The target was Altered inheritance of mitochondria protein 24, mitochondrial.

Target sequence: MEMAGRLPKPDRTNLGAGDLGGLTLVPGLCKFGSDVTIPTDCTINGSSTDTWIFQVTGNLIMAANMRIALIGGAKASNIVWQVAGYVEVEAGAHMEGILLVKTAAHFRTGSSLNGRILAQTAVALQSSTVTQPTQPDLRRILAQTADILV

Starting binder sequence: DDEEELKEVLELLVEKSNSLTEFMKKVISLVEIVLSKLKSSKDQKDFIDMFFDVIEYGLEVFVHEKFNN

Folding the sequences together gives this model.
């Protein structure tokens, strides 16, 4: 049992010392005080209602041709990467989830994302595929959310 | 204080959401609405800086209220 606002509340801190390669990532909130790298394939295994939140103080770097695999019932819409630095998804790599990037997100040639990107300074896609292009769900939600918020 | 007001708004969005998917859709929509109303590049940058600090809090609240018992 964790107490809100009293202690660091993440379910884990600095998982893999920031190296997520080869890991199966458990649901919950994980904070990193460093860069996070995905130098080899990694797996997100859970149900369709499980959530993964990764809060990264540094940069998030995914190595070329590596993949995040969703197994079980895990859904990319329940995965959030909050990155205070930049995100680099190298050539041919496949990323999953919603990327909230304080600086820039770079997706190199042949890389892909199943999810969305919100980056403060830049989004650079070099012949990359984003499964939720132009954020069509966002446009519909914007209209609905405005009605609810007002 | 704009930061505290945004925190309160995010808390309301957590309350109205039954999943991270719903919460993030509402949050992103809120950001787009606010940015569309701001007139200057400086104001937009200032809001985004504040948002990235506050969303960390919002995600922690979401986890606490929806997935911690």
């Amino acid at each position: 049992m964790e107490m809100a606002g009293r202690l660091p509340k993440p379910d884990r801190t600095n998982l893999g010392a920031g190296d997520l390669g080869g890991l199966t990532l458990v649901p919950g909130l994980c904070k990193f005080g460093s860069d996070v790298t995905i130098p080899t394939d990694c797996t997100i295994n859970g149900s369709s209602t499980d959530t993964w939140i990764f809060q990264v103080t540094g940069n998030l770097i995914m190595a070329a041709n590596m993949r995040i695999a969703l197994i079980g019932g895990a859904k990319a819409s329940n995965i959030v990467w909050q990155v205070a630095g930049y995100v680099e998804v190298e050539a041919g790599a496949h990323m999953e989830g919603i990327l909230l990037v304080k600086t820039a997100a770079h997706f190199r040639t042949g890389s892909s994302l199943n999810g969305r990107i919100l980056a403060q300074t830049a989004v650079a896609l070099q012949s990359s595929t984003v499964t939720q292009p132009t954020q069509p769900d966002l446009r519909r939600i914007l209209a609905q959310t405005a009605d609810i918020l007002v | 204080d704009d930061e505290e007001e945004l925190k309160e708004v995010l808390e309301l969005l957590v309350e109205k959401s039954n999943s991270l998917t719903e919460f993030m859709k509402k949050v992103i929509s809120l950001v787009e609405i606010v940015l569309s109303k701001l007139k200057s590049s400086k104001d937009q940058k200032d809001f985004i800086d504040m948002f990235f600090d506050v969303i960390e809090y919002g995600l922690e609240v979401f986890v606490h209220e929806k997935f911690n018992n």

All structures and outcomes below reflect how a computational model saw the interface, and none was measured in a laboratory.

## Round 1: L20->S and E60->M

In the starting binder, L20 on helix 2 lay against target T51, I53, N78 and V80, while E60 on helix 3 formed a salt bridge with target K31. Replacing them with serine and methionine was predicted to be strongly deleterious, and the starting design remained the current lead. The variant could not be placed reliably on the target. Loss of nonpolar bulk, of the charge pair, or of both may have been responsible.

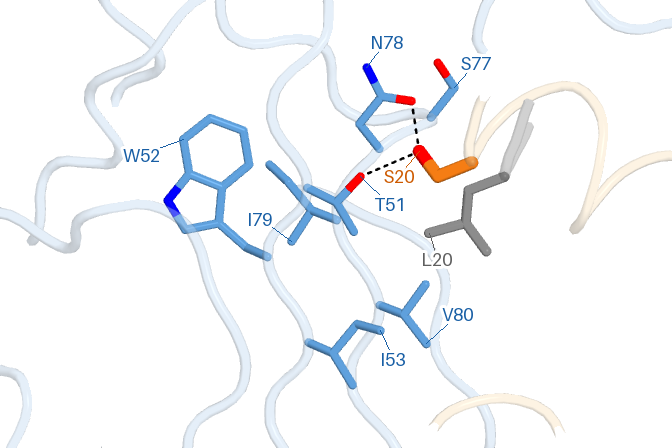
Binder L20->S beside target T51, I53, N78 and V80, with the old side chain gray, the new one orange and target residues blue. Each close-up shows one of several predicted models, with close polar atoms joined by dashes; the discussion ignores those that don't recur across predictions.

## Round 2: K25->D

Binder K25, on helix 2, only grazed target R116 and I141. With aspartate there, the design was predicted to bind far better and became the current lead. D25 formed a salt bridge with target R116, and the binder shifted, separating its F51 from target L118. The gain probably came from removing a positive charge next to the arginine, with the new attraction possibly adding to it.

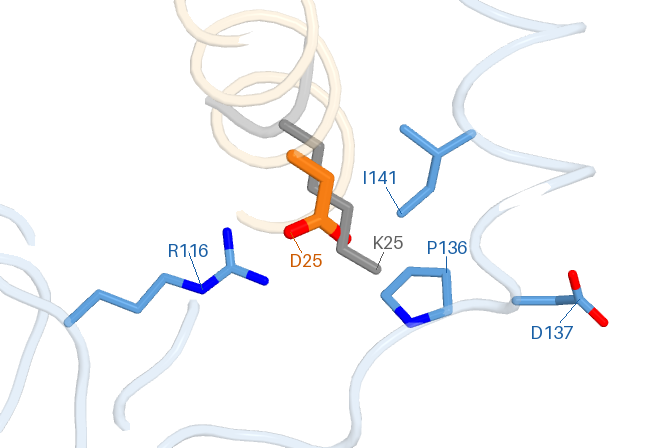
Binder K25->D with target R116, P136, D137 and I141.

## Round 3: H64->I

Isoleucine replaced binder H64, which in the current lead rested against target P8 from late in helix 3. The replacement was predicted to be neutral and was not kept. I64 had no consistent partner, but in the shifted pose binder F51 met target L118 and binder L59 met target V80. The histidine contact seemed either dispensable or offset by these gains.

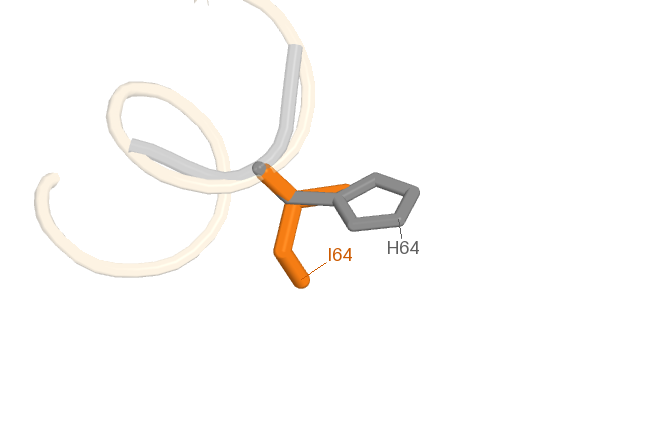
Binder H64->I, with the old binder superimposed on the new pose.

## Round 4: L20->V

Binder L20, still seated against target T51, I53, N78 and V80, was shortened to valine. Binding was predicted to be worse, so leucine stayed. Of those partners, V20 reached only T51 and N78. As the pose moved, binder T21 lost its backbone hydrogen bond to target N78 and binder M24 left target V80, although contacts appeared with target L138 and A119. Valine apparently fell short of the nonpolar I53 and V80 and had no polar group with which to compensate.

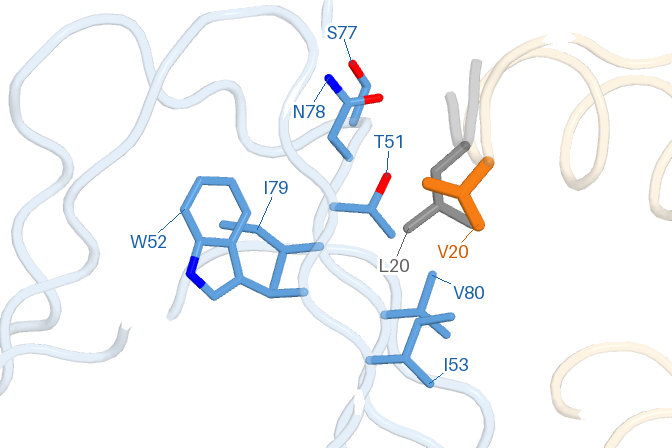
Binder L20->V with target T51, I53, N78 and V80.

## Round 5: K45->S

On helix 3, binder K45 made only marginal contact with target Q120. Serine in its place was predicted to be neutral, leaving the current lead unchanged. S45 was just as peripheral to Q120, which suggested that neither the length nor the charge of the lysine contributed much.

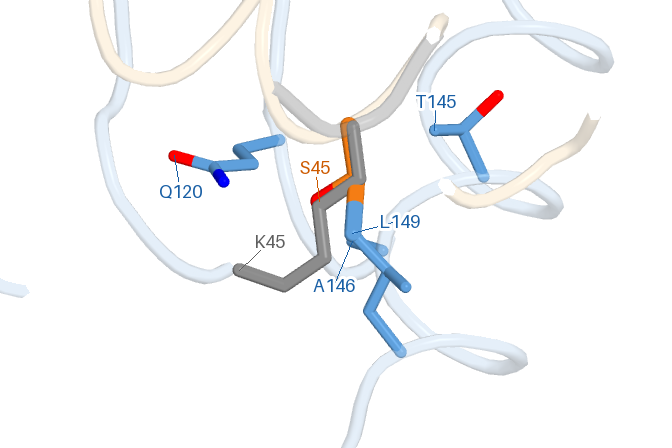
Binder K45->S near target Q120, T145, A146 and L149, with the old binder superimposed on the new pose.

## Round 6: I48->Q and F52->Q

Two nonpolar residues of binder helix 3 became glutamine: I48, which touched target Q120, and F52, which covered target L100, V101 and K102. The variant was predicted to bind far worse and was set aside. No dependable arrangement of the complex emerged. A polar amide would be a poor substitute for an aromatic ring on this largely nonpolar surface, although the effect could not be assigned to either replacement alone.

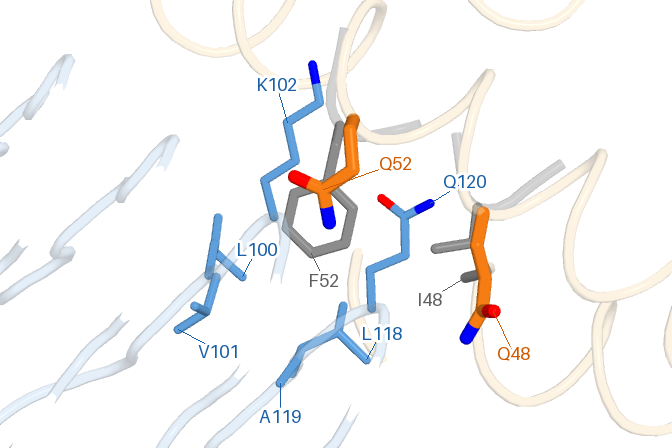
Binder F52->Q and I48->Q with target L100, V101, K102, L118 and Q120.

## Round 7: L20->F and F52->L

The binder's leucine on target T51, I53, N78 and V80 became phenylalanine, and its phenylalanine on target L100, V101 and K102 became leucine. This exchange was predicted to be strongly deleterious and was not carried forward.

F20 retained the leucine's partners. L52 lost target V101 but reached L118 and Q120, and made a backbone hydrogen bond with Q82. In the altered pose, binder T21 lost its hydrogen bond to the backbone of target S77, and binder M24 left target L100. Since both new side chains still made contact, a poorer match of shape at one or both sites was a plausible cause.

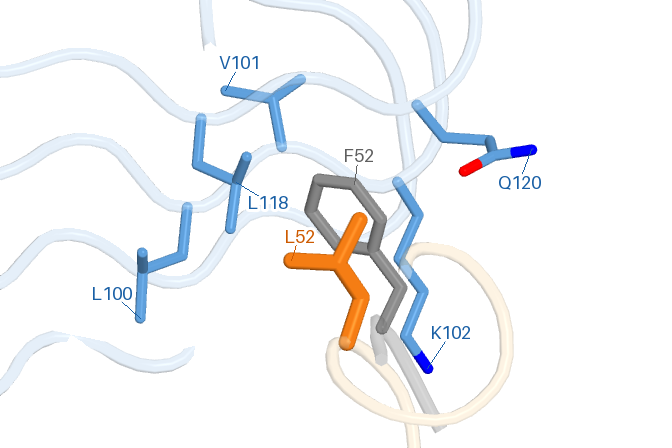
Binder F52->L with target L100, V101, K102, L118 and Q120.

## Round 8: S29->Q and E60->K

Binder S29, on helix 2, had no stable target partner, whereas E60 was paired with target K31. With glutamine and lysine at these positions, predicted binding was far worse, and the current lead stood. The pose changed, with Q29 only brushing target Q135 and K60 touching target L7 while lying close to K31. Turning an attraction into a repulsion was the likelier cause, though E60->K was not tested alone.

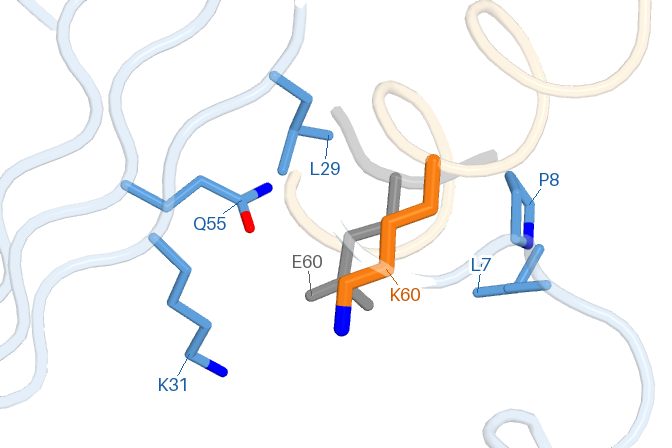
Binder E60->K with target L7, P8, L29, K31 and Q55.

## Round 9: F67->V

At the end of helix 3, binder F67 leaned on target T51. Its replacement by valine was predicted to be strongly beneficial, and this variant became the current lead. V67 scarcely reached T51, while binder L59 gained contact with target V80. The bulky ring may have kept the helix from settling, but such modest contact changes did not fully explain so large a gain.

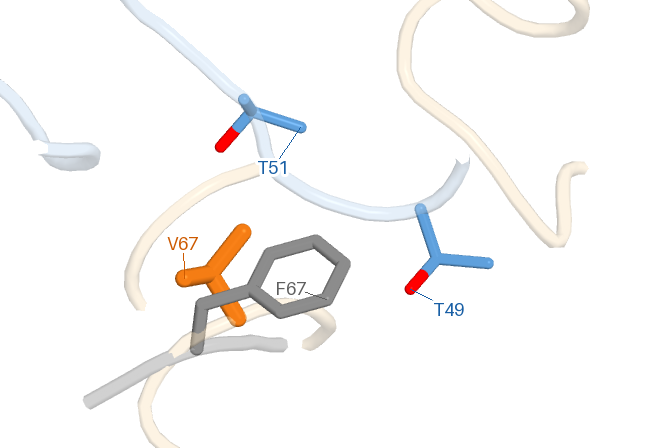
Binder F67->V with target T49 and T51.

## Round 10: D53->P and E56->L

Proline and leucine replaced two acidic residues of binder helix 3. D53 had formed a salt bridge with target K102, and E56 had paired with target K31 while touching Q82. The combination was predicted to be strongly deleterious and was dropped. It yielded no reliable binding pose. Removing both charges opposite the target lysines, or distorting the helix with proline at position 53, could have accounted for this.

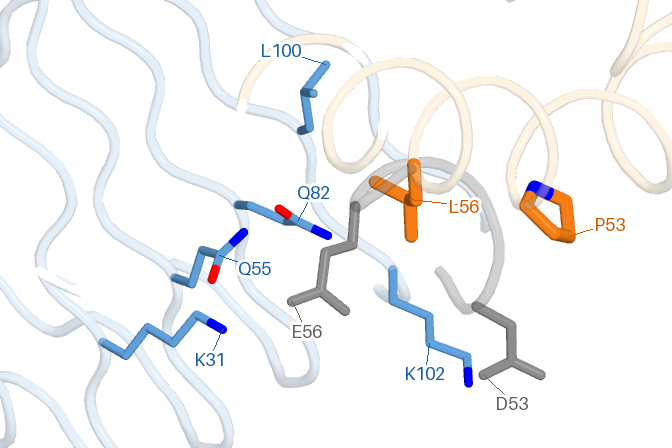
Binder E56->L and D53->P with target K31, Q55, Q82, L100 and K102.

## Round 11: I33->Y and L59->F

Aromatic residues replaced binder I33, which met target I141 and L142 from helix 2, and binder L59, which met target I53, V80 and Q82 from helix 3. The design was predicted to bind worse, and neither replacement was kept. Y33 found no lasting partner. F59 held the leucine's contacts and added target L100, but binder E56 lost touch with target Q82. The lost packing at position 33 or crowding around position 59 may have been the cost.

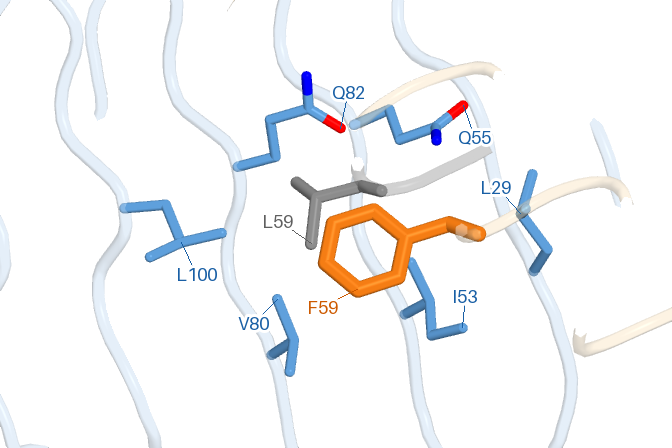
Binder L59->F with target I53, V80, Q82 and L100.

## Round 12: T21->A and E56->P

Binder T21, on helix 2, was hydrogen bonded to target S77 and N78, and binder E56 engaged target K31 and Q82. Alanine and proline at these positions were together predicted to be beneficial, and both entered the current lead.

A21 stayed against target S77 and kept the backbone hydrogen bond to N78. P56 gave up the K31 salt bridge but remained on target Q82 and made a backbone hydrogen bond with Q55. The binder also repositioned, pairing its D49 with target K102 and bringing its L35 and E60 to target L142 and L7, respectively. The more compact residues may have allowed a fit that outweighed the lost polar bonds, though their separate effects were unresolved.

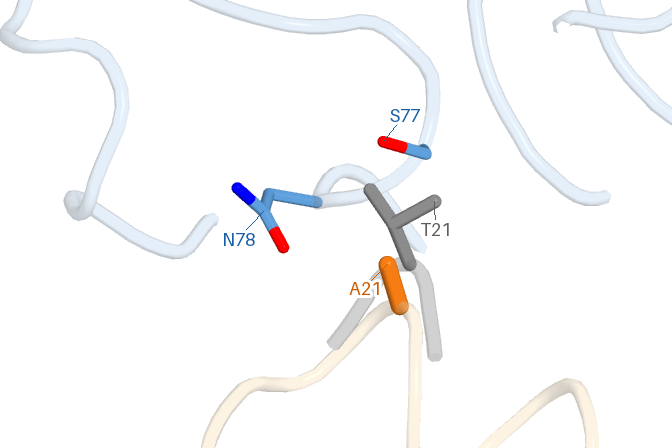
Binder T21->A with target S77 and N78.

## Round 13: L20->G and D49->Y

Glycine removed the binder side chain lying on target T51, I53, N78 and V80, and tyrosine replaced the helix 3 aspartate paired with target K102. The prediction was for worse binding, so the current lead was retained. G20 made only a backbone hydrogen bond to target T51, and Y49 lay against target Q120 and L149. The pose shifted, bringing binder V63 to target I53 but breaking contacts with target L7 and L142. Both the lost leucine packing and the lost salt bridge could have contributed.

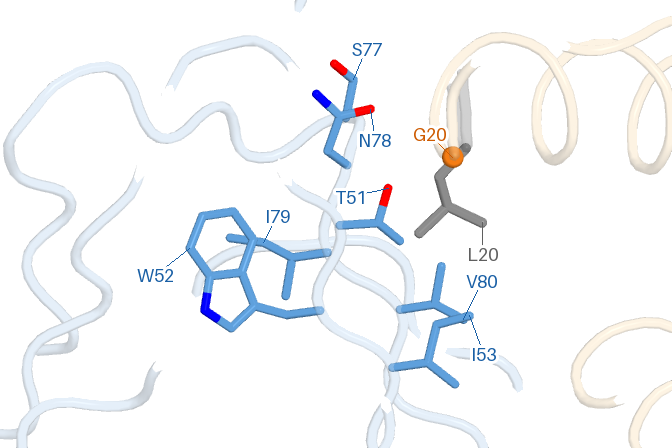
Binder L20->G with target T51, I53, N78 and V80.

## Round 14: L20->T and L35->V

Binder L20, on the same target patch, became threonine, and L35, which touched target L142 from helix 2, became valine. The pair was predicted to be neutral and was not adopted. T20 contacted target T51 and N78 and hydrogen bonded to T51, while V35 only skimmed target L138. In the new pose, binder V63 and V67 reached target I53 and T51, respectively, although binder D49 lost its bridge to target K102. The hydrogen bond and the help from helix 3 may have made up for the smaller side chain at position 20.

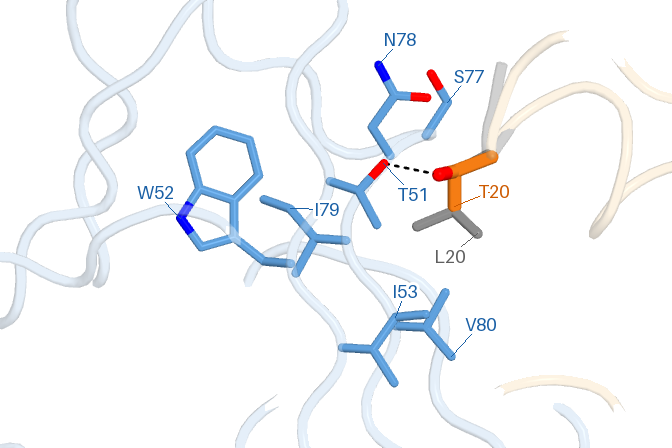
Binder L20->T with target T51, I53, N78 and V80.

## Round 15: I48->M and Y57->M

Methionine replaced two residues of binder helix 3: I48, which contacted target Q120 and L142, and Y57, which contacted target L7. The variant was predicted to bind better and became the current lead. M48 kept only Q120, and M57 had no persistent partner. The binder moved, however, so that its V9 met target T145 and L149 and its L30 met target A146, while its L35 left target L142 and its F52 left target L118 and A119. The benefit may thus have come indirectly, through new packing along the target's C-terminal helix, and neither methionine could be credited alone.

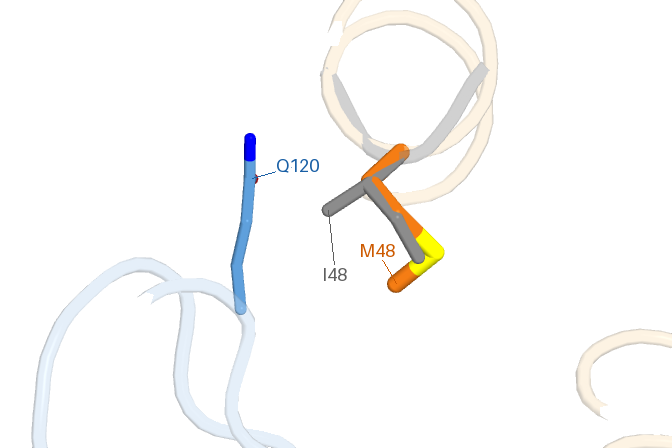
Binder I48->M beside target Q120, with the old binder superimposed on the new pose.

## Round 16: D25->Q and P56->E

Binder D25, the partner of target R116, became glutamine, and P56, which engaged target Q55 and Q82, reverted to glutamate. Predicted binding was about the same, and the current lead stayed in place. Q25 lost the salt bridge but lay against target Q135, P136 and L138. E56 recovered the bridge to target K31 and kept the backbone bond to Q55, while binder I33 left target A143. One charge pair may have offset the other, or the absence of lysine at position 25 may have mattered more than the presence of an acid.

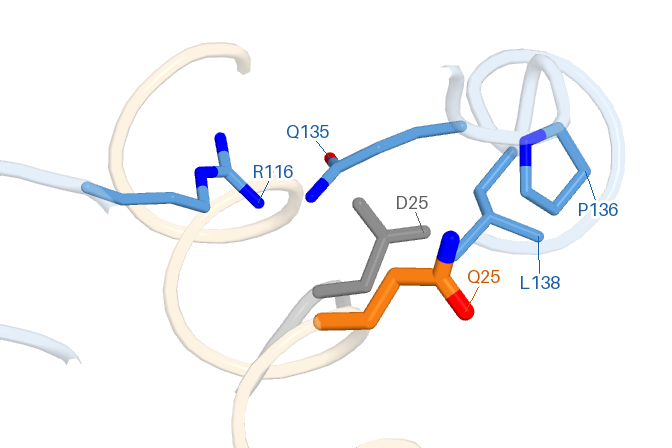
Binder D25->Q with target R116, Q135, P136 and L138.

## Round 17: F52->L and L59->Y

Leucine replaced binder F52, then covering target L100, V101, K102 and Q120, and tyrosine replaced binder L59, which sat on target I53, V80 and Q82. These replacements were predicted to be strongly deleterious and were discarded.

L52 lost target V101 and Q120 but made a backbone hydrogen bond with Q82. Y59 kept the leucine's partners and hydrogen bonded to target Q55 and Q82. Despite some added packing elsewhere, binder P56 lost both of those glutamines, and binder A21 lost its backbone bond to target S77. The new bonds apparently did not repay the reduced coverage at position 52 or the disturbance of existing contacts.

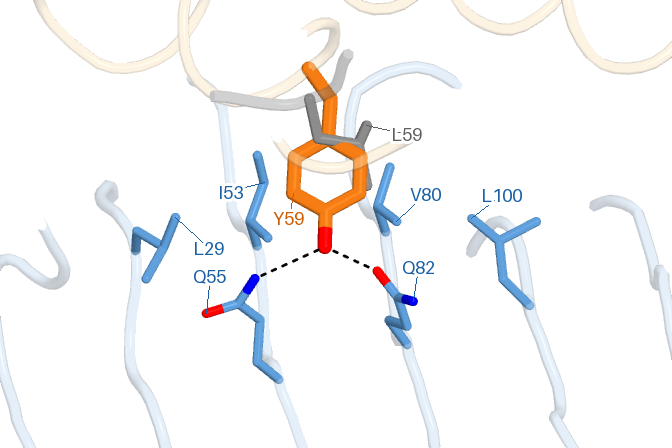
Binder L59->Y with target I53, Q55, V80 and Q82.

## The resulting design

The best design overall was that of round 15, which carried T21->A, K25->D, I48->M, E56->P, Y57->M and F67->V. It had a confidently modelled interface and was predicted to bind far better than the start.

Final binder sequence: DDEEELKEVLELLVEKSNSLAEFMDKVISLVEIVLSKLKSSKDQKDFMDMFFDVIPMGLEVFVHEKVNN

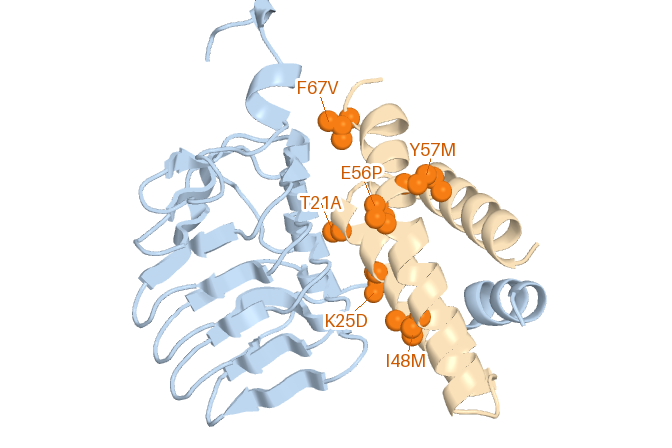
The final complex, with the target pale blue, the binder pale orange and side chains that differ from the start shown as orange spheres.

## What the predictions favored

The predictions favored a nonpolar core on the target's strands, with binder L20, M24, F52 and L59 covering target I53, V80, I98, L100 and V101. Every variant lacking F52 was predicted to bind far worse, and both with an aromatic residue at position 59 also lost ground, although each carried a second replacement. Nothing surpassed leucine at position 20, where valine alone was deleterious and only a threonine-containing variant drew level. Binder V9, L30, I33 and V34 extended the nonpolar contact along the target's C-terminal helix.

Around this core, the favored design set acidic residues opposite basic ones, with binder D25, E32, D49 and E60 facing target R116, R139, K102 and K31, respectively. Compact side chains suited position 67 and, jointly, positions 21 and 56, and methionines were favored as a pair at 48 and 57. The predictions argued against lysine at binder position 25 and probably at 60, against a bulky ring at 67, and against combinations that put glutamine at both 48 and 52 or proline at 53 with leucine at 56.